Side-chain replacements in a nanobody designed against a Bacillota cupin

Target cupin: MSIEPEVTIARKKDGLRLTSSNDVFVVEPLFQTHGSMEFYRGYIQPLGQYFSEAHQHGVIEYVTVMAGRLTVEVDGNTYHLDEHDSIRFRADRSHKYVNPSETLTILHFVISYNNR

Starting nanobody: QVQLVESGGGSVQAGGSLRLSCAASGYTSSIAAMGWFRQAPGKEREGVAALRVRQGNAYYADSVKGRFTVSLDNAKNTVYLQMNSLKPEDTALYYCAALLRGRKFPFLPGHYDYWGQGTQVTVSA

Here is the predicted structure of the unmutated complex.
């Protein structure tokens, strides 16, 4: 059993930043916990779209819109989210993010893995 | 089992280019992502570029975006890292890695199951 620090801070100035090859999607890792949970900040450019293939079995994704709007397409359905809305879905199937507006969309992602 | 063999490292002047190759063999059909990592003396191993094999999505660290390109030749089970506009800060041992289980953003060293032995890249001022 490991002992976690009581408080940790992810400073923006010190953070890692990952950019997709088409520049539409930018991801900043914030926290992860022994591979079972990962927390990210994400950015989707105006009118940008990002397709994601299925992840490993049992993966759950939680997304909150911190600024702008987001459309999520998963399981043949489309869900429209306004600022501060959240969605939870099983990410072991393909899904798509769409920024439907002409402003930047900012998101927080929490990814829960089945550590098996 | 998956085996990874890097090649293409070497010495180059700042502003120059190198192309790294990583040939994968063994049970390669189960690979979900491949990535390039680097480690400079006294520093932690860091992600440079990664891509998902089926989907082809690629991601880059900010320090290399616009200068490095990762690509995959599925027929040869080989991933490449084209490195342009090299800087002395890019000097490091570069590793290829393979991940069998799909992750949302497969960019951290702890995500990866198999590693190559590394190839040295040295960029002189």
């Amino acid at each position: 059993m490991s002992i976690e620090p009581e408080v940790t801070i992810a400073r923006k100035k010190d953070g890692l930043r990952l950019t997709s090859s088409n520049d539409v999607f930018v991801v900043e890792p914030l926290f992860q916990t022994h591979g079972s949970m990962e927390f990210y900040r994400g950015y989707i450019q105006p009118l940008g779209q990002y397709f994601s293939e299925a992840h490993q079995h049992g993966v759950i994704e939680y997304v909150t819109v911190m600024a702008g709007r987001l459309t999520v397409e998963v399981d043949g359905n489309t869900y429209h989210l306004d600022e501060h809305d959240s969605i939870r879905f099983r990410a072991d199937r393909s899904h798509k993010y769409v920024n439907p507006s002409e402003t930047l969309t900012i998101l927080h992602f929490v990814i829960s893995y089945n550590n098996r | 089992q998956v085996q990874l063999v890097e090649s293409g490292g070497g010495s180059v002047q700042a502003g120059g280019s190198l192309r790294l190759s990583c040939a994968a063999s063994g049970y390669t059909s189960s690979i979900a992502a491949m990535g390039w990592f680097r480690q400079a003396p006294g520093k932690e191993r860091e992600g440079v570029a990664a891509l998902r094999v089926r989907q082809g999505n690629a991601y880059y660290a900010d320090s290399v975006k616009g200068r490095f390109t990762v690509s995959l030749d599925n027929a040869k089970n080989t991933v490449y890292l084209q490195m342009n506009s090299l800087k002395p800060e890019d000097t490091a041992l570069y590793y290829c890695a393979a991940l069998l289980r799909g992750r949302k953003f497969p960019f951290l060293p702890g995500h990866y199951d198999y590693w190559g032995q590394g190839t040295q890249v040295t960029v002189s001022a």

The site combined target strands bearing Leu18, Phe25, Val27, Tyr40 and Tyr50 with polar groups including Glu38, Glu53, His55 and Glu61. The nanobody engaged it through CDR2, CDR3 and nearby framework residues. All structures and effects on binding were computed, not measured.

Numbering is sequential along each chain, not an antibody scheme. Replaced residues are the binder's, and their contact partners are the target's. Each variant was compared with the reference, the best design up to that point.

1. R103Y+G110Y altered CDR3. Arg103 had formed a salt bridge with Glu38 and touched Gly35 and Tyr113, while Gly110 had no stable partner. The variant ranked higher and became the reference. Tyr103 lay against the same three residues, and Tyr110 reached Gln32 and His34. The added aromatic packing probably outweighed the lost salt bridge.

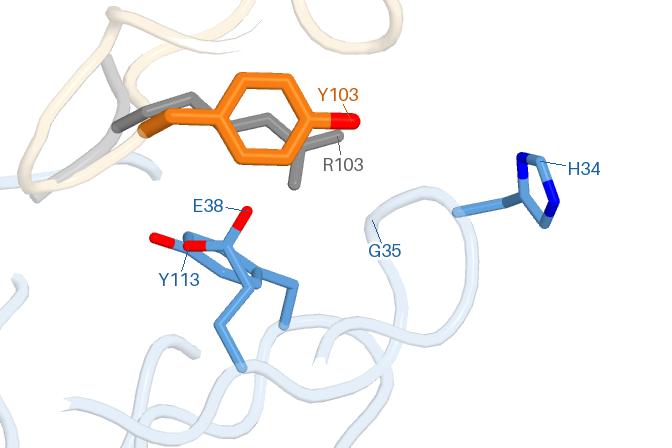
R103Y near target Gly35, Glu38 and Tyr113, with the old side chain gray, the new one orange and target residues blue. Each close-up shows one of several predicted models, with close polar atoms joined by dashes; the text counts only contacts that most of the models share.

2. R54G+Q55D+G102S+H111Q spanned CDR2 and CDR3. Arg54 had grazed Glu53, Gln55 had contacted Phe51 and Glu53, and hydrogen bonds had linked the Gly102 backbone to Gln56 and His111 to Glu38. A predicted gain made this the reference. Ser102 added a hydrogen bond to His55, and the Gly54 backbone one to Glu53. Asp55 and Gln111 kept the earlier hydrogen bonds. The additions may have offset placing Asp55 near the like-charged Glu53.

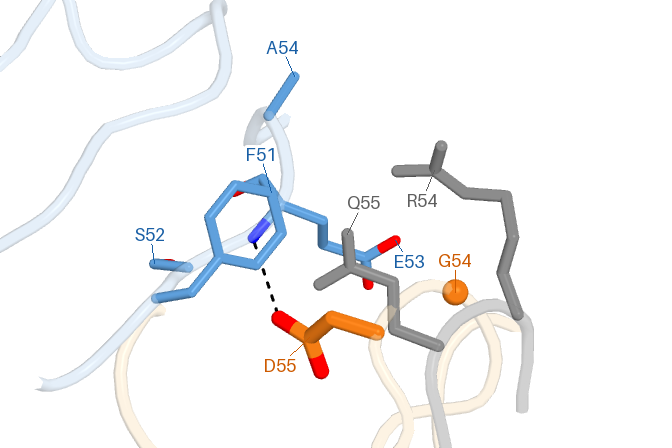
Q55D and R54G beside target Phe51, Ser52, Glu53 and Ala54.

3. M34V+L100T changed CDR1 and CDR3 residues with no lasting target contact. The pair was predicted to be harmless but no improvement, and was not kept. Neither new side chain engaged the target, which probably explained the tolerance.

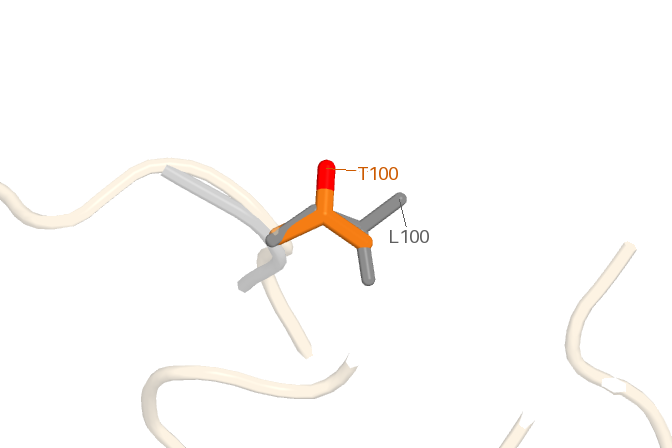
L100T, with no target residue close enough to draw.

4. In A58E+Y103H+K104T+Y110W, Ala58 had paired with the Ser21 backbone, Tyr103 had touched Glu38 and Tyr113, and Tyr110 had contacted Gln32, His34 and Glu38. Lys104 had formed a salt bridge with Glu61 and hydrogen bonds with His95 and Tyr97. The variant fell far behind in the prediction. Glu58 kept the backbone pairing, but His103 lost Glu38 and Trp110 only packed against it. Thr104 hydrogen-bonded to His55 and Glu61 without reaching His95 or Tyr97. Losing lysine's length and charge was a likely cause.

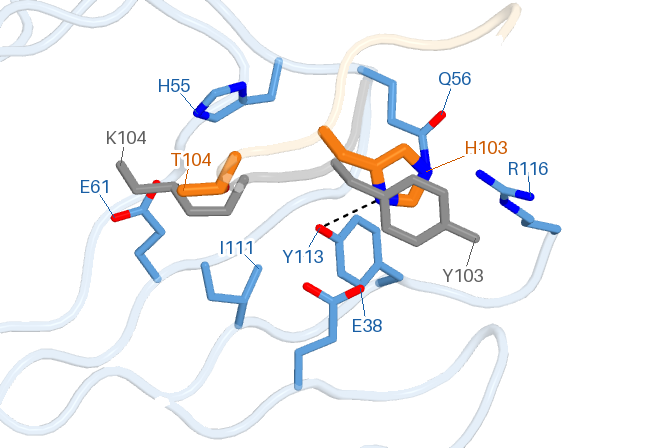
K104T and Y103H among target Glu38, His55, Glu61 and Tyr113.

5. A32K+M34V+R52N combined two CDR1 replacements with one in CDR2. Ala32 had brushed Glu53, Met34 had lacked a partner, and Arg52 had made a salt bridge to Glu53 and a hydrogen bond to His55. Predicted binding was essentially unchanged, and the reference stood. None of the new residues held a target contact, suggesting that the Arg52 salt bridge was dispensable.

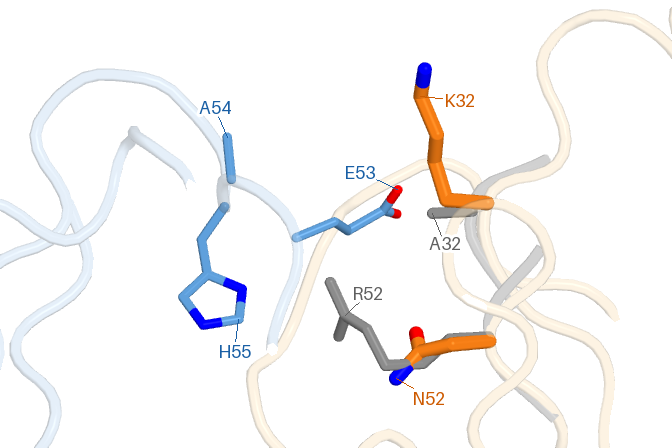
R52N and A32K near target Glu53, Ala54 and His55.

6. In D55E+Y59P+Y103I+F107I, Asp55 had contacted Phe51 and Glu53, and Tyr103 had touched Glu38 and Tyr113. Tyr59 had rested on Leu18, Ser20 and Tyr50, and Phe107 on Leu16 and Leu18. The variant ranked lower. Pro59 retained only Leu18, Ile103 only Tyr113 and Glu55 only Glu53, while Ile107 exchanged Leu16 for Pro29. Binder Asn57 also left Tyr50. Removing three rings plausibly thinned the packing.

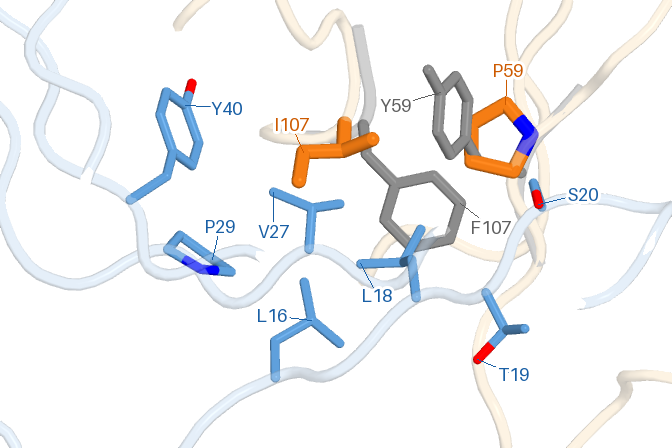
Y59P and F107I against target Leu16, Leu18, Ser20 and Pro29.

7. R52N+F107R+L108G replaced the arginine contacting Glu53 and His55, the phenylalanine on Leu16 and Leu18, and the leucine on Pro29 and Gln32. The predicted loss was large. Arg107 formed a salt bridge with Glu38 but left both leucines, and Gly108 scarcely reached Gln32. Because R52N had been tolerated in variant 5, the lost hydrophobic contacts of CDR3 were the likelier cause.

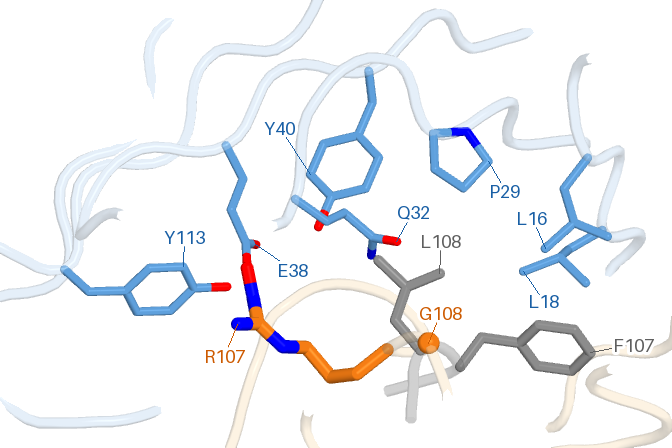
F107R and L108G with target Leu16, Leu18, Pro29, Gln32 and Glu38.

8. In R52H+S102M+F105M, Arg52 had paired with Glu53, Ser102 had hydrogen-bonded to His55, and Phe105 had covered Phe25, Val27 and Tyr40. The variant was predicted to bind more weakly. His52 had no stable partner, Met102 lost the hydrogen bond to His55, and Met105 missed Phe25. A flexible chain may have fitted this aromatic patch less well than a ring.

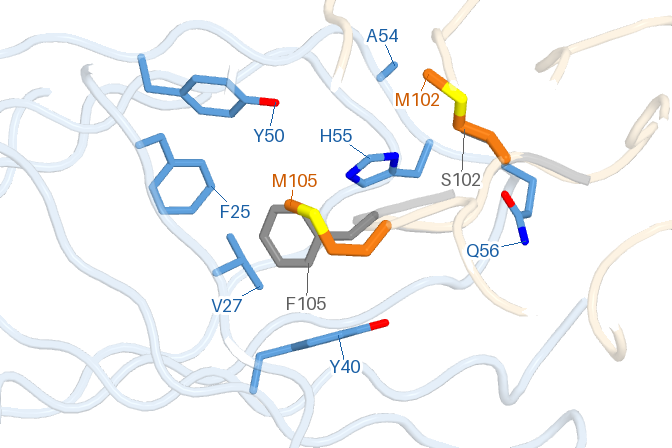
S102M and F105M near target Phe25, Val27, Tyr40 and His55.

9. S102R+F105R+Y110T altered CDR3 residues that had contacted His55 and Gln56, the Phe25 patch, and Gln32, His34 and Glu38, respectively. The variant ranked far lower. No reliable binding arrangement emerged, so new contacts could not be assigned. A charge on the nonpolar patch at Phe25 may have contributed.

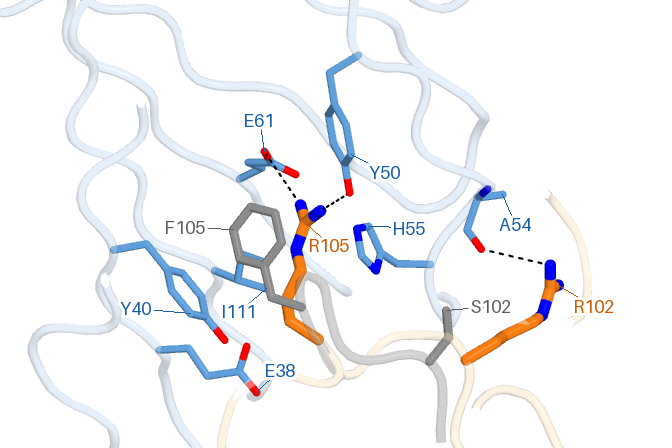
F105R and S102R with target Glu38, Tyr40, His55 and Glu61.

10. In Y59M+S102T+Y103I+Q111E, hydrogen bonds had joined Tyr59 to Tyr50, Ser102 to His55 and Gln111 to Glu38, while Tyr103 had lain against Glu38 and Tyr113. The combination was predicted to be harmful. All three hydrogen bonds disappeared, although Met59 spread onto Thr19 and Phe25, and Ile103 only grazed its partners. Glu111 probably repelled Glu38, which also lost its hydrogen bond to binder Tyr110.

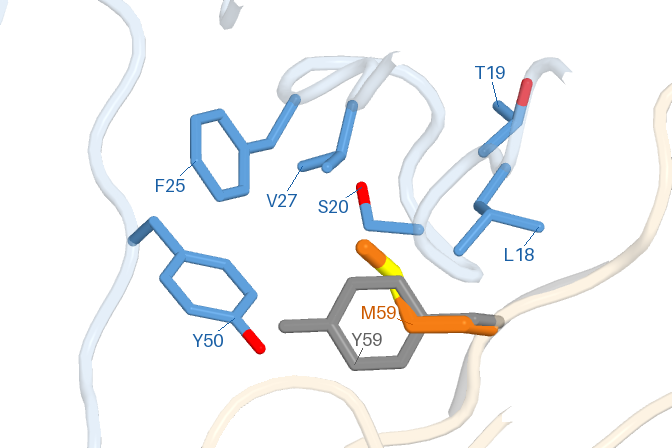
Y59M over target Leu18, Thr19, Ser20, Phe25 and Tyr50.

11. N57V+Y110H replaced an asparagine hydrogen-bonded to Tyr50 and the Phe51 backbone, and the tyrosine contacting Gln32, His34 and Glu38. The variant came out behind in the prediction. His110 preserved those contacts, whereas Val57 could make neither hydrogen bond, and binder Asp55 loosened from Phe51 and Glu53. This pointed toward position 57, without isolating it.

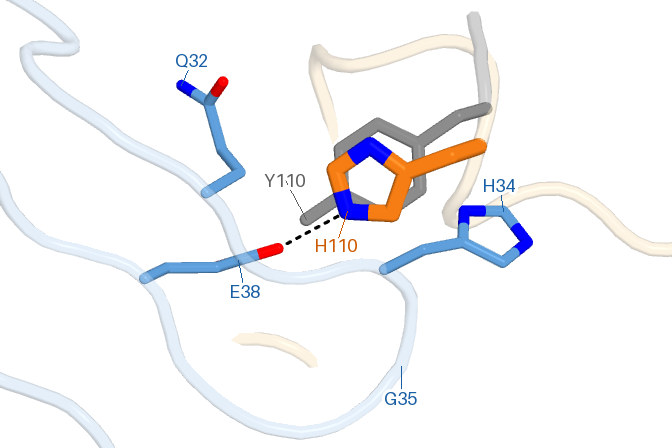
Y110H beside target Gln32, His34 and Glu38.

12. K104W+F105V changed the lysine linked to Glu61, His95 and Tyr97 and its neighbor on Phe25, Val27 and Tyr40. The variant was predicted to bind much more weakly. Trp104 packed widely and hydrogen-bonded to Glu61, but lacked the salt bridge and the bonds to His95 and Tyr97. Val105 lost Phe25. As in variant 4, a neutral residue apparently could not substitute for the lysine's charge.

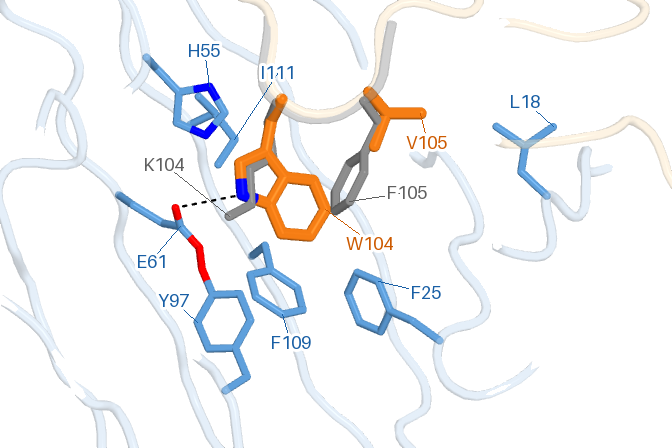
K104W and F105V among target Phe25, His55, Glu61 and Tyr97.

13. In R52E+V53I+G54R+Y110E, Arg52 and the Gly54 backbone had engaged Glu53, Val53 had lacked a partner, and Tyr110 had contacted Gln32, His34 and Glu38. The result was a predicted loss. Glu52 and Ile53 made no stable contact, Arg54 lost the backbone hydrogen bond, and Glu110 retained only His34. The new carboxylates may have been poorly suited to the acidic Glu53 and Glu38.

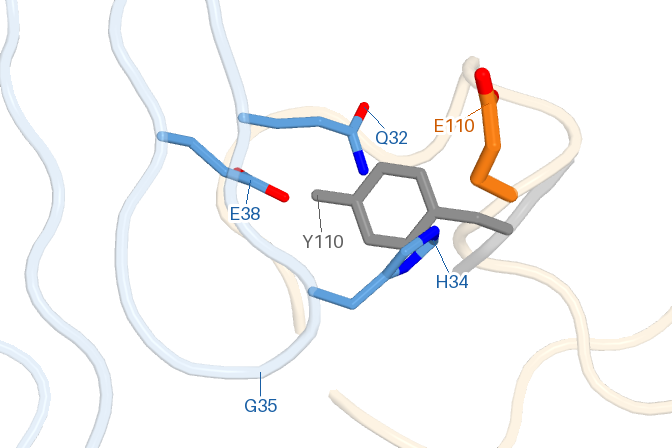
Y110E near target Gln32, His34, Gly35 and Glu38.

14. A32K+A33G+L99N changed CDR1 and CDR3 residues whose only target contact had been Ala32 brushing Glu53. The variant came out ahead in the prediction and became the reference. None of the new residues engaged the target, but binder Ser102 gained a hydrogen bond to Glu53 and binder Tyr110 reached Gly35. The loops may have settled differently, though direct contacts did not explain the gain.

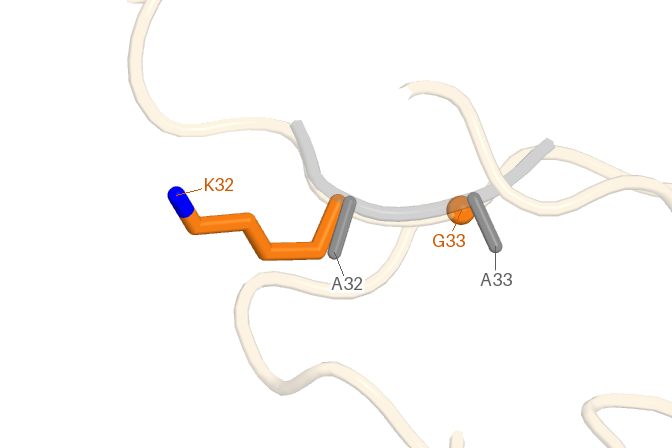
A32K and A33G, with no target residue close enough to draw.

15. In R52K+Y59R+Y103F, Arg52 had contacted Tyr50, Ser52, Glu53 and His55, Tyr59 had rested on Leu18, Ser20 and Tyr50, and Tyr103 on Glu38 and Tyr113. The variant ranked far lower, and its placement on the target was too uncertain to assign contacts. Y59R, the least conservative replacement, was a plausible cause because it put a charge where the ring had met Leu18.

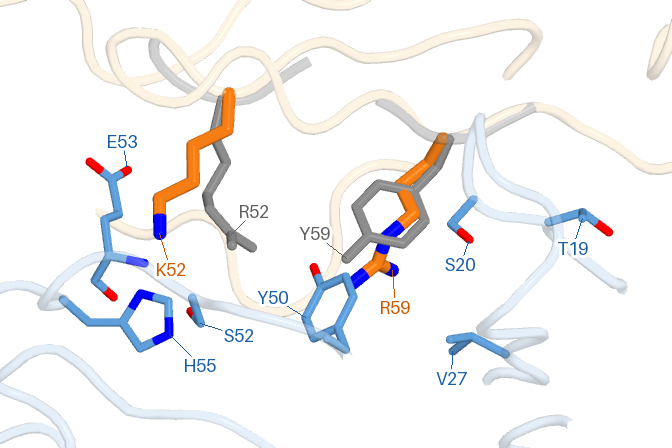
R52K and Y59R, overlaid on the reference pose, near target Ser20, Tyr50, Glu53 and His55.

Variant 14 was the best overall, ranking far above the start with a confidently predicted interface. It carried A32K+A33G+R54G+Q55D+L99N+G102S+R103Y+G110Y+H111Q.

Final nanobody: QVQLVESGGGSVQAGGSLRLSCAASGYTSSIKGMGWFRQAPGKEREGVAALRVGDGNAYYADSVKGRFTVSLDNAKNTVYLQMNSLKPEDTALYYCAANLRSYKFPFLPYQYDYWGQGTQVTVSA

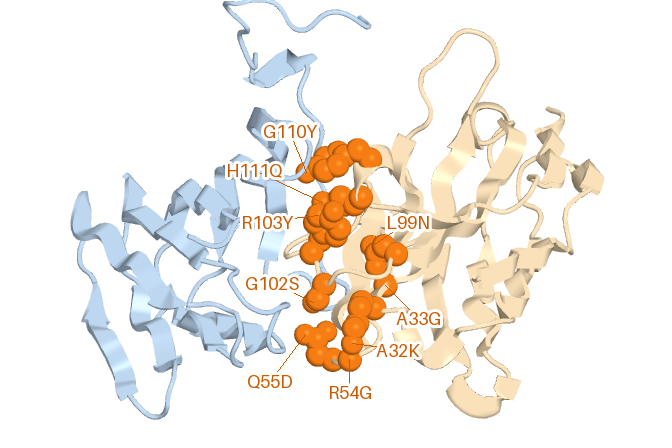
The final complex, with the target pale blue, the binder pale orange and side chains differing from the start as orange spheres.

Because replacements came in groups, single-position preferences remained inferences. The predictions favored a long, positive side chain at binder position 104, where lysine reached target Glu61, His95 and Tyr97. They favored aromatic rings at 59, 105 and 107 over the target surface formed by Leu18, Phe25, Val27, Tyr40 and Tyr50, and tyrosines at 103 and 110 around target Glu38.

Neutral hydrogen-bonding residues suited the remaining contacts: binder Asn57 at target Tyr50, Ser102 at His55 and Gln111 at Glu38. Binder residues 58, 60 and 62 paired backbone to backbone with target Ser21, Thr19 and Arg17 in the final design. The predictions argued against arginine in place of the rings at 59, 105 or 107, carboxylates beside target Glu38, and trading Lys104 for a shorter or bulkier neutral residue.